Scientist: The target is a transcriptional regulatory protein from Lactobacillales: AATNILIVEDDPMVQFIHRNYLEKIGTFDTIYSSETIADAKKLLASRSIQLVLLAIRLKDGNGIDFLTDLRRTKQTVDVILITAANEVNIVNDALHLGVIDYLIKPFTLERFEKSIQRYRTK

The starting nanobody, numbered sequentially along its chain, is: QLQLVESGGGLVQAGGSMRLSCAASGSISGYIMGWHRQAPGKQRELVAAIYSRGTEYDDSVKGRFTISRDNTKNTVYLQMNSLKVEDTAVYYCARLSERFINEWDYWGQGTQVTVSS

The predicted pose of the binder on its target:
């Protein structure tokens, strides 16, 4: 079945790298990208998106605040969080918001694929 | 064990051009390769990346720098045009890790680029 993913990441070089890994995995039909929370909200409102890869630190805000807003407005899109080791306590406090997985940088391609597999098998 | 050796750096006046080369001791086909730079007192930053189906650039160099490669020579290039004093840095070639996402597992020794006003 067709599945579309949105990368929310403020660094275009990191977006390029993530996109290329996702293309190698081959699960997704369309890979959308957003550098800001504002653009991510627009894409979620106008496009069919099933999974969001969400960075915690973004140019225009905090990814956890964005996830909170999504759940408050009843958006049920699946989310995988990508976090730095020094942000794990923040992620633990946010797990009740419903995420598929969270990935602590640095993580392996194998670990990334396991997160995608969790989405595919839910 | 892959070795990467940068060359082509030196002194150049602002507005000028320079081409850096990165010779690899083995095949780089199928790998994401990148050029990083580190200015004095700054963190190392990725400025250009290349994979078989595309390139991406940091905003600070977009339109001025071009990354390319010649897989038959196992060489990656960085063409730098319209150079600015702020481009002064040590430039490093690196290969993206196939084991760890967003980590680089082989680095060159670096080549100094100095842009004078």
């Amino acid at each position: 079945a067709a599945t579309n993913i949105l990368i929310v990441e403020d660094d275009p070089m990191v977006q390029f790298i993530h996109r290329n890994y996702l293309e190698k995995i081959g699960t997704f039909d369309t890979i959308y990208s957003s550098e800001t929370i504002a653009d991510a909200k627009k894409l979620l409102a106008s496009r069919s998106i099933q999974l969001v890869l969400l960075a915690i630190r973004l140019k225009d805000g905090n990814g956890i605040d964005f996830l909170t807003d999504l759940r408050r407005t009843k958006q049920t899109v699946d989310v995988i969080l990508i976090t730095a080791a020094n942000e794990v306590n923040i992620v633990n406090d946010a797990l009740h918001l419903g995420v598929i997985d969270y990935l602590i940088k640095p993580f392996t391609l194998e670990r990334f694929e396991k997160s995608i597999q969790r989405y595919r098998t839910k | 064990q892959l070795q990467l050796v940068e060359s082509g750096g030196g002194l150049v006046q602002a507005g000028g051009s320079m081409r850096l080369s990165c010779a690899a001791s083995g095949s780089i086909s199928g790998y994401i390769m990148g050029w990083h730079r580190q200015a004095p007192g700054k963190q190392r930053e990725l400025v250009a990346a290349i994979y078989s189906r595309g390139t991406e650039y940091d905003d600070s160099v977009k339109g001025r720098f071009t990354i390319s490669r010649d897989n038959t020579k196992n060489t990656v290039y960085l063409q730098m045009n319209s150079l600015k004093v702020e481009d002064t840095a040590v430039y490093y070639c690196a290969r993206l890790s196939e084991r760890f996402i967003n980590e680089w597992d082989y680095w060159g020794q670096g080549t100094q680029v100095t842009v004078s006003s």

Colleague: All structures and binding outcomes here are computational estimates, not measurements.

Scientist: The first trial makes Y51N and N102Y in the binder. Tyr51 in CDR2 lies against target Phe16 and Asn20, while Asn102 in CDR3 hydrogen-bonds to target His18. What happens?

Colleague: The pair is predicted to weaken binding, so the start remains the running best. The variant has no reliable placement on the target, and neither replacement can be singled out.

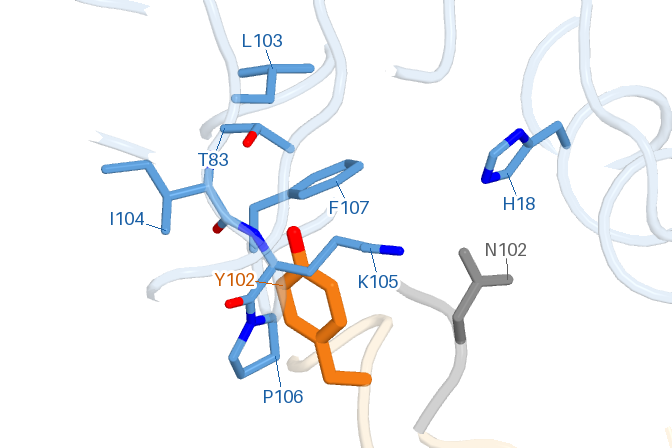
N102Y overlaid on the earlier pose near target His18, Lys105 and Phe107, with the old side chain gray, the new one orange and target residues blue. Throughout, dashed lines are the polar contacts of just the one model drawn; a bond that most other predictions lack is treated as absent in the text.

Scientist: What about L96V and S97M in CDR3? Leu96 touches target Ile17 and Tyr21, and Ser97 makes a backbone hydrogen bond to that tyrosine.

Colleague: This variant is less likely to bind, by the model, and its pose is uncertain. Valine may be too short to reach the target helix, though methionine could also be responsible.

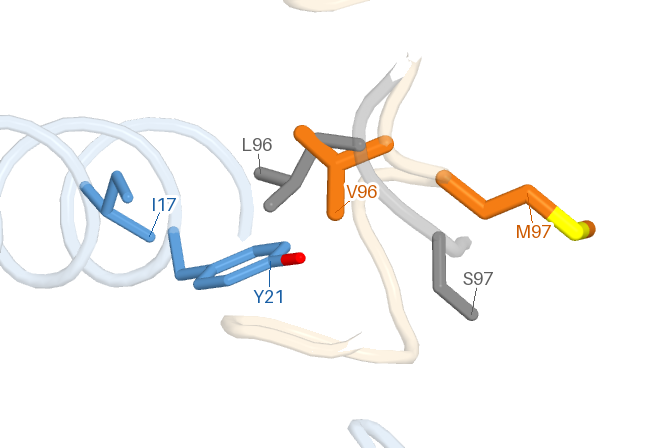
L96V and S97M overlaid on the earlier pose beside target Ile17 and Tyr21.

Scientist: And S97G with R99G? Both binder positions make backbone hydrogen bonds, Ser97 to target Tyr21 and Arg99 to target Leu109.

Colleague: They are predicted to be harmful together. No dependable pose emerges, but two glycines could loosen the loop that aligns those bonds.

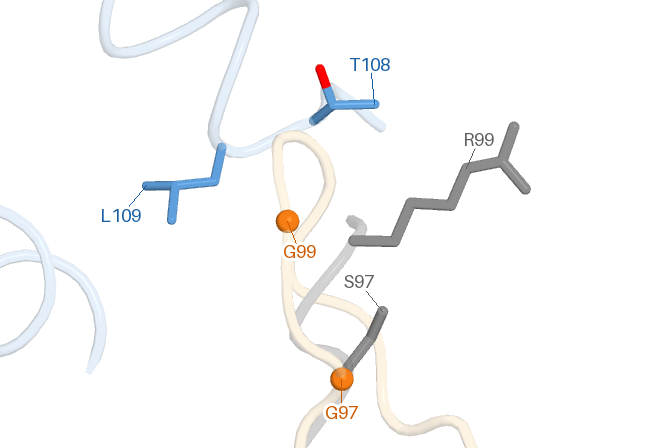
S97G and R99G overlaid on the earlier pose near target Thr108 and Leu109.

Scientist: Next come Y51N, T55G and N102Y. Tyr51 meets target Phe16 and Asn20, Thr55 in CDR2 grazes that phenylalanine, and Asn102 bonds to target His18.

Colleague: Predicted binding weakens against the start. With no trustworthy pose, contacts cannot explain why.

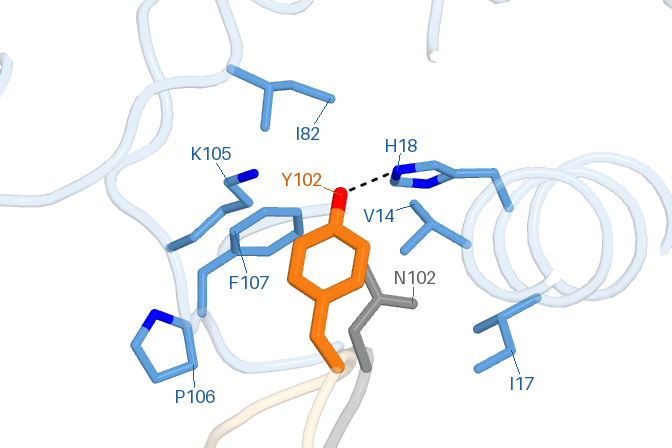
N102Y among target Val14, Ile17, His18, Lys105 and Phe107.

Scientist: How does E56V fare? Glu56 in CDR2 rests against target Pro12, Met13 and Phe16.

Colleague: It is predicted to be harmless, but brings no clear gain and is not kept. Valine retains target Met13 and Phe16 while losing Pro12, suggesting that this nonpolar patch does not need glutamate's charge.

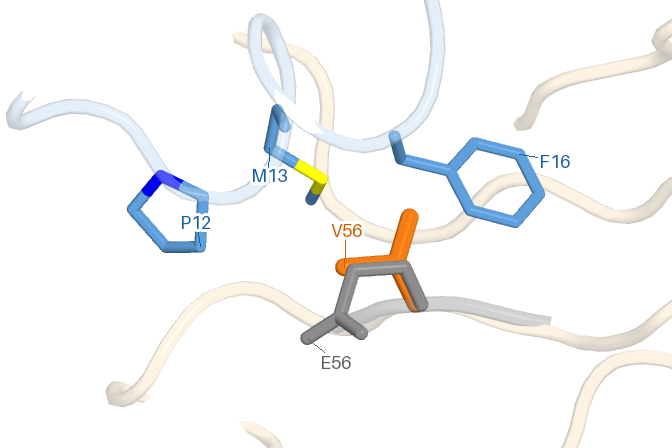
E56V beside target Pro12, Met13 and Phe16.

Scientist: What of G54P, Y57D and F100I? In CDR2, Gly54 skims target Phe16 and Tyr57 skims target Met13. In CDR3, Phe100 leans on target Thr108.

Colleague: By the model, binding becomes less likely, and the pose is unresolved. Proline might strain CDR2, or aspartate might poorly replace an aromatic ring, but the three effects cannot be separated.

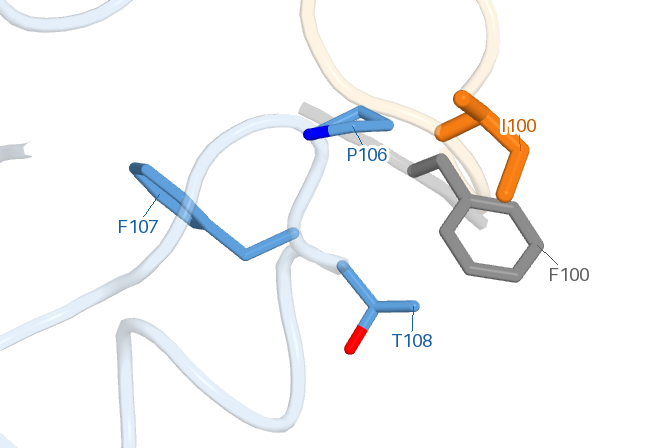
F100I near target Pro106, Phe107 and Thr108.

Scientist: Suppose CDR3 takes S97N, R99E and N102Y, where the old residues hydrogen-bond to target Tyr21, Leu109 and His18, respectively?

Colleague: Predicted binding is about unchanged, so the start stays. Both backbone bonds survive, plausibly because they need no particular side chain. Tyr102 bonds to target His18 and lies against it, Val14, Ile17 and Lys105. The contacts do not explain why this extra packing yields no net gain.

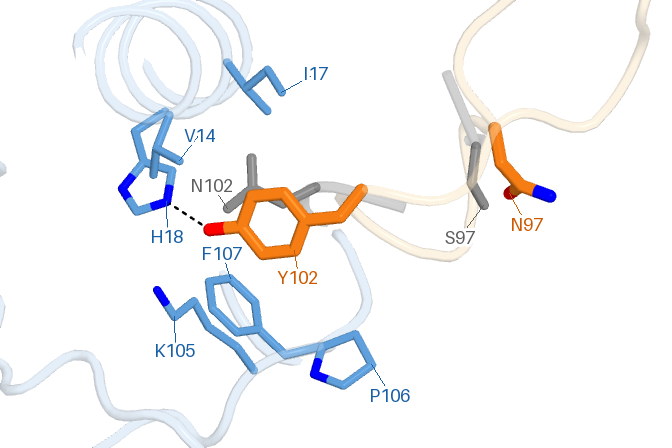
S97N and N102Y with target Val14, Ile17, His18 and Lys105.

Scientist: Then I32K, Y51F and Y57F? Ile32 in CDR1 touches target Asn20, Tyr51 meets target Phe16 and Asn20, and Tyr57 brushes target Met13.

Colleague: The combination is predicted to be harmful and has no convincing pose. Lysine's charge may sit badly near the helix's nonpolar face, although the lost tyrosine hydroxyls could matter too.

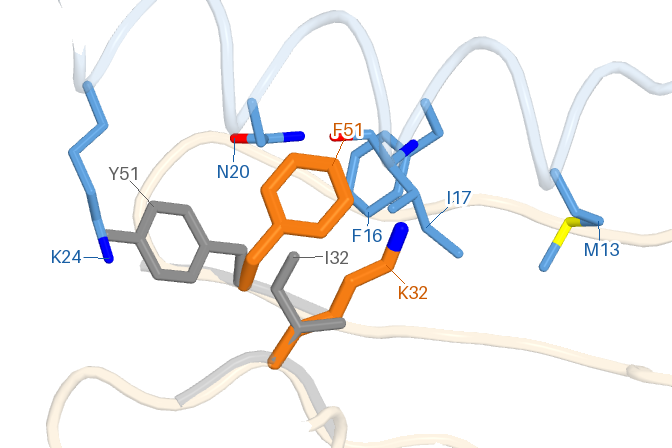
I32K and Y51F overlaid on the earlier pose near target Phe16, Ile17 and Asn20.

Scientist: What does T55H do alone? Thr55 only just reaches target Phe16.

Colleague: The design is about as likely to bind, by the model, and the replacement is dropped. Histidine makes equally slight contact, probably because this position lies at the interface's edge.

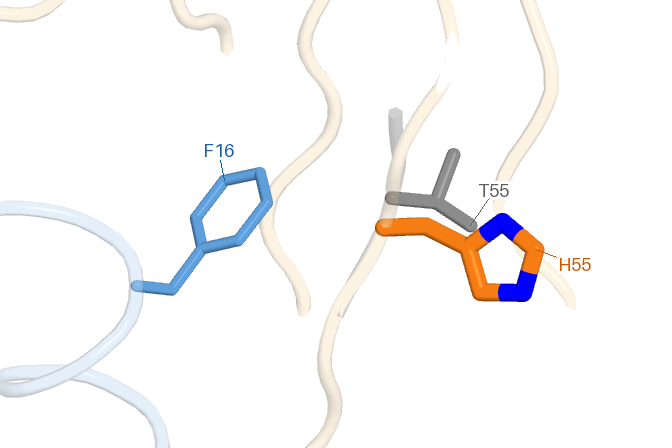
T55H beside target Phe16.

Scientist: And N102Y alone, replacing the asparagine that bonds to target His18?

Colleague: It is predicted to strengthen binding and gives a new running best. Tyr102 keeps a hydrogen bond to target His18 while nestling against Val14, Ile17, His18, Lys105 and Phe107. Its ring likely fills space between the target's helix and loop that asparagine leaves open. Its companions in earlier trials apparently mask that benefit.

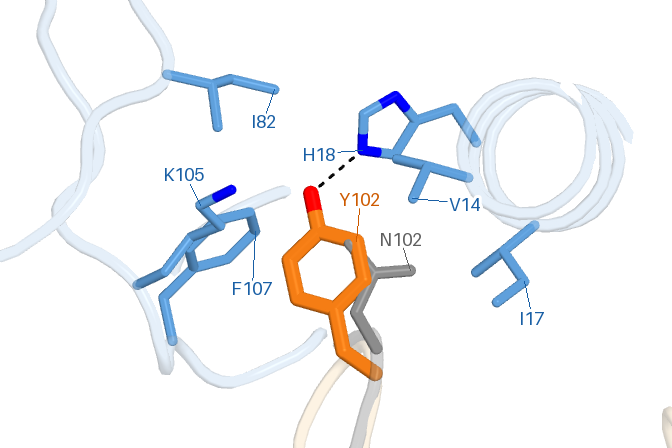
N102Y with target Val14, Ile17, His18, Lys105 and Phe107.

Scientist: From that design, what about F100I with Y102N? Phe100 touches target Thr108, and Tyr102 spans the target's helix and loop.

Colleague: Together they are predicted to weaken binding, so Tyr102 stays. Ile100 shifts to target Pro106, and Asn102 keeps only the bond to target His18. Losing the tyrosine's packing is the likely cost, given its effect alone.

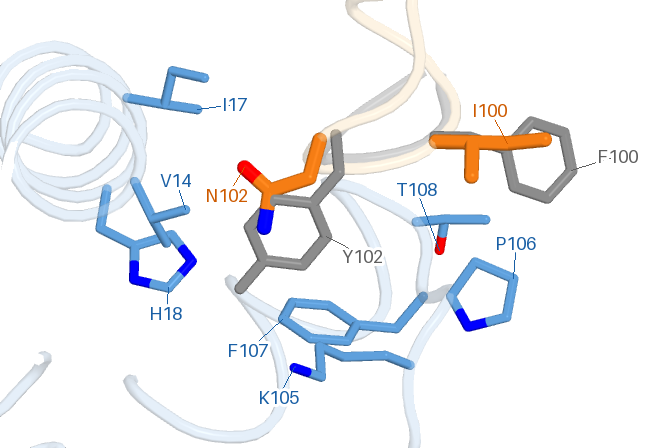
F100I and Y102N near target His18, Pro106 and Thr108.

Scientist: How about L96F, where the binder's leucine contacts target Ile17 and Tyr21?

Colleague: That replacement is predicted to be harmful, leaving no reliable pose. The ring may be too bulky. Since smaller valine also appears in a poorer variant, leucine's size and shape may suit this spot, though valine is not tested alone.

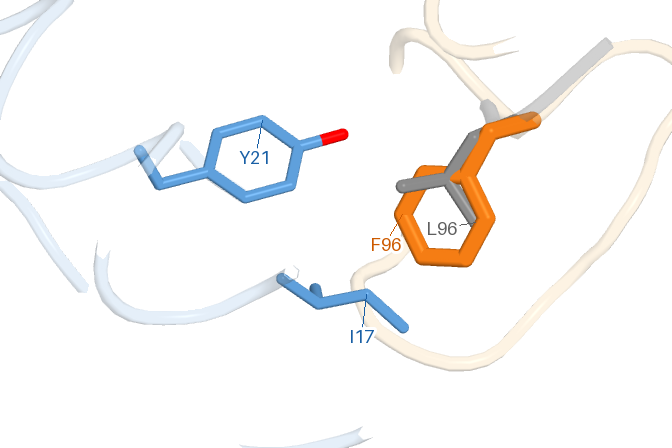
L96F beside target Ile17 and Tyr21.

Scientist: Next is I32M with F100I. Ile32 sits against target Asn20, and Phe100 against target Thr108.

Colleague: This design is far more likely to bind, by the model, and both replacements join Tyr102 in the running best. Met32 reaches target Phe16, Ile17 and Asn20, while Ile100 only grazes target Tyr21 and Pro106 through Thr108. Elsewhere, binder Tyr51 gains target Glu23 and binder Glu98 gains target Lys24, while Leu96 loses target Ile17 and Tyr102 loses target Val14. Flexible methionine plausibly fits the helix better, but neither replacement is isolated.

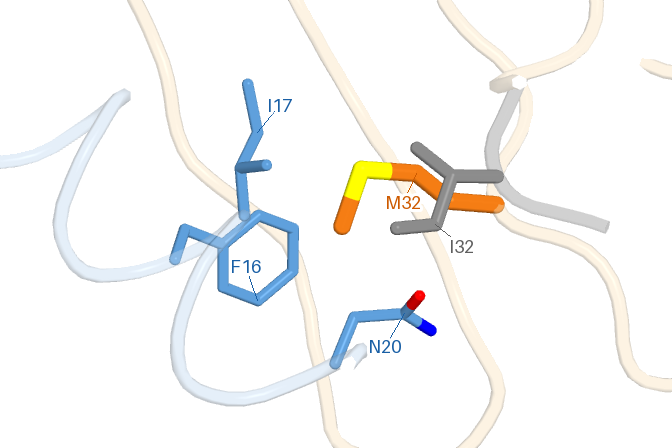
I32M with target Phe16, Ile17 and Asn20.

Scientist: What happens with G54Y? Binder Gly54 has only a glancing contact with target Phe16.

Colleague: The predicted effect is neutral, and glycine stays. Tyrosine does settle against target Phe16, but may add little because other binder residues already cover that ring.

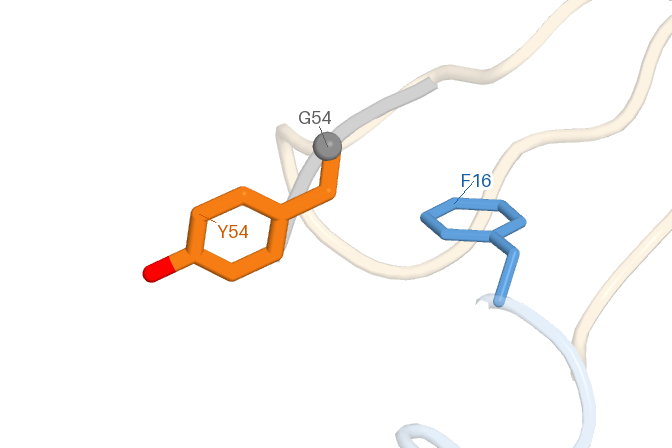
G54Y beside target Phe16.

Scientist: And Y51N, T55H and I100R? Tyr51 now contacts target Phe16, Asn20 and Glu23. Thr55 brushes target Phe16, and Ile100 skims target Tyr21 and Pro106 through Thr108.

Colleague: The set is predicted to be helpful, and all three enter the running best. Asn51 still touches target Phe16 and hydrogen-bonds to Asn20, while His55 and Arg100 make only marginal contact. The new bond may help, but Y51N also appears in two poorer variants, so any benefit may depend on its surroundings, perhaps Met32.

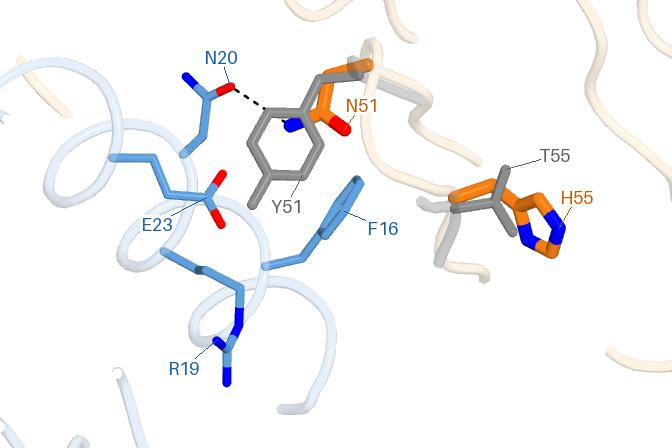
Y51N and T55H near target Phe16, Arg19, Asn20 and Glu23.

Scientist: What about I50W with Y102N? Ile50 in CDR2 hardly reaches target Phe16. Tyr102 lies against target Ile17, His18, Lys105 and Phe107, and bonds to the histidine.

Colleague: Binding is predicted to weaken, so neither is kept. Trp50 remains peripheral. Asn102 bonds to target His18 and adds a backbone bond to target Tyr21, but this probably cannot replace the ring's packing. Tryptophan may carry its own cost.

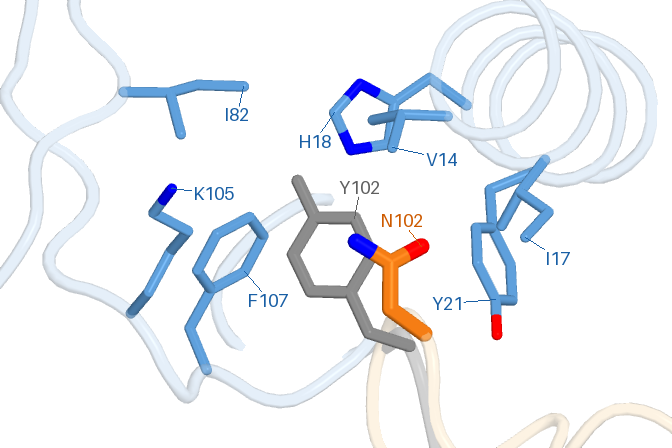
Y102N among target Ile17, His18, Tyr21, Lys105 and Phe107.

Scientist: Which design is best overall?

Colleague: The one carrying I32M, Y51N, T55H, F100R and N102Y, which by the model is far more likely to bind than the start and has a confident interface: QLQLVESGGGLVQAGGSMRLSCAASGSISGYMMGWHRQAPGKQRELVAAINSRGHEYDDSVKGRFTISRDNTKNTVYLQMNSLKVEDTAVYYCARLSERRIYEWDYWGQGTQVTVSS

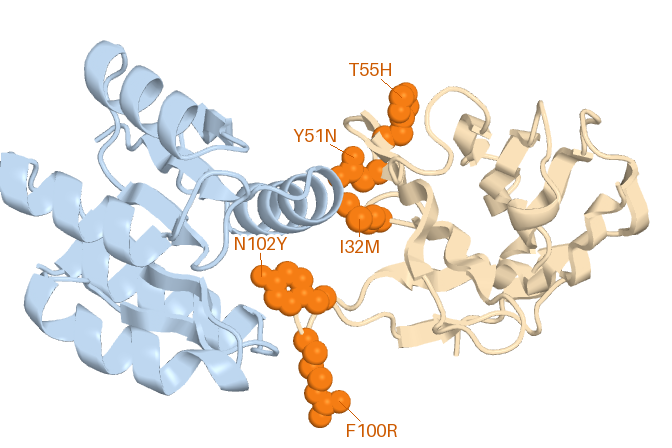
The whole final complex, with the target pale blue, the binder pale orange and side chains that differ from the start as orange spheres.

Scientist: So what does this target want from a binder?

Colleague: The predictions favor covering the target's helix from Pro12 to Lys24 together with its Lys105 to Thr108 loop. The clearest preference is tyrosine at binder position 102, bridging both and bonding to target His18. Flexible, nonpolar Met32 and small, polar Asn51 appear to suit target Phe16 and Asn20, though their support comes from combined replacements.

In the modelled complex, binder Leu96 and Ile101 supply nonpolar contact with target Tyr21, and binder Ser97, Arg99 and Ile101 make backbone bonds to target Tyr21, Leu109 and Phe107, respectively. Binder Leu46, Ala49 and Glu56 cover the patch around target Met13 and Phe16. Salt bridges pair binder Arg53 with target Glu23, and binder Glu98 with target Lys24.

The predictions favor avoiding asparagine at binder position 102, phenylalanine at 96 and paired glycines at 97 and 99, while the single replacements at 54, 55 and 56 make little difference.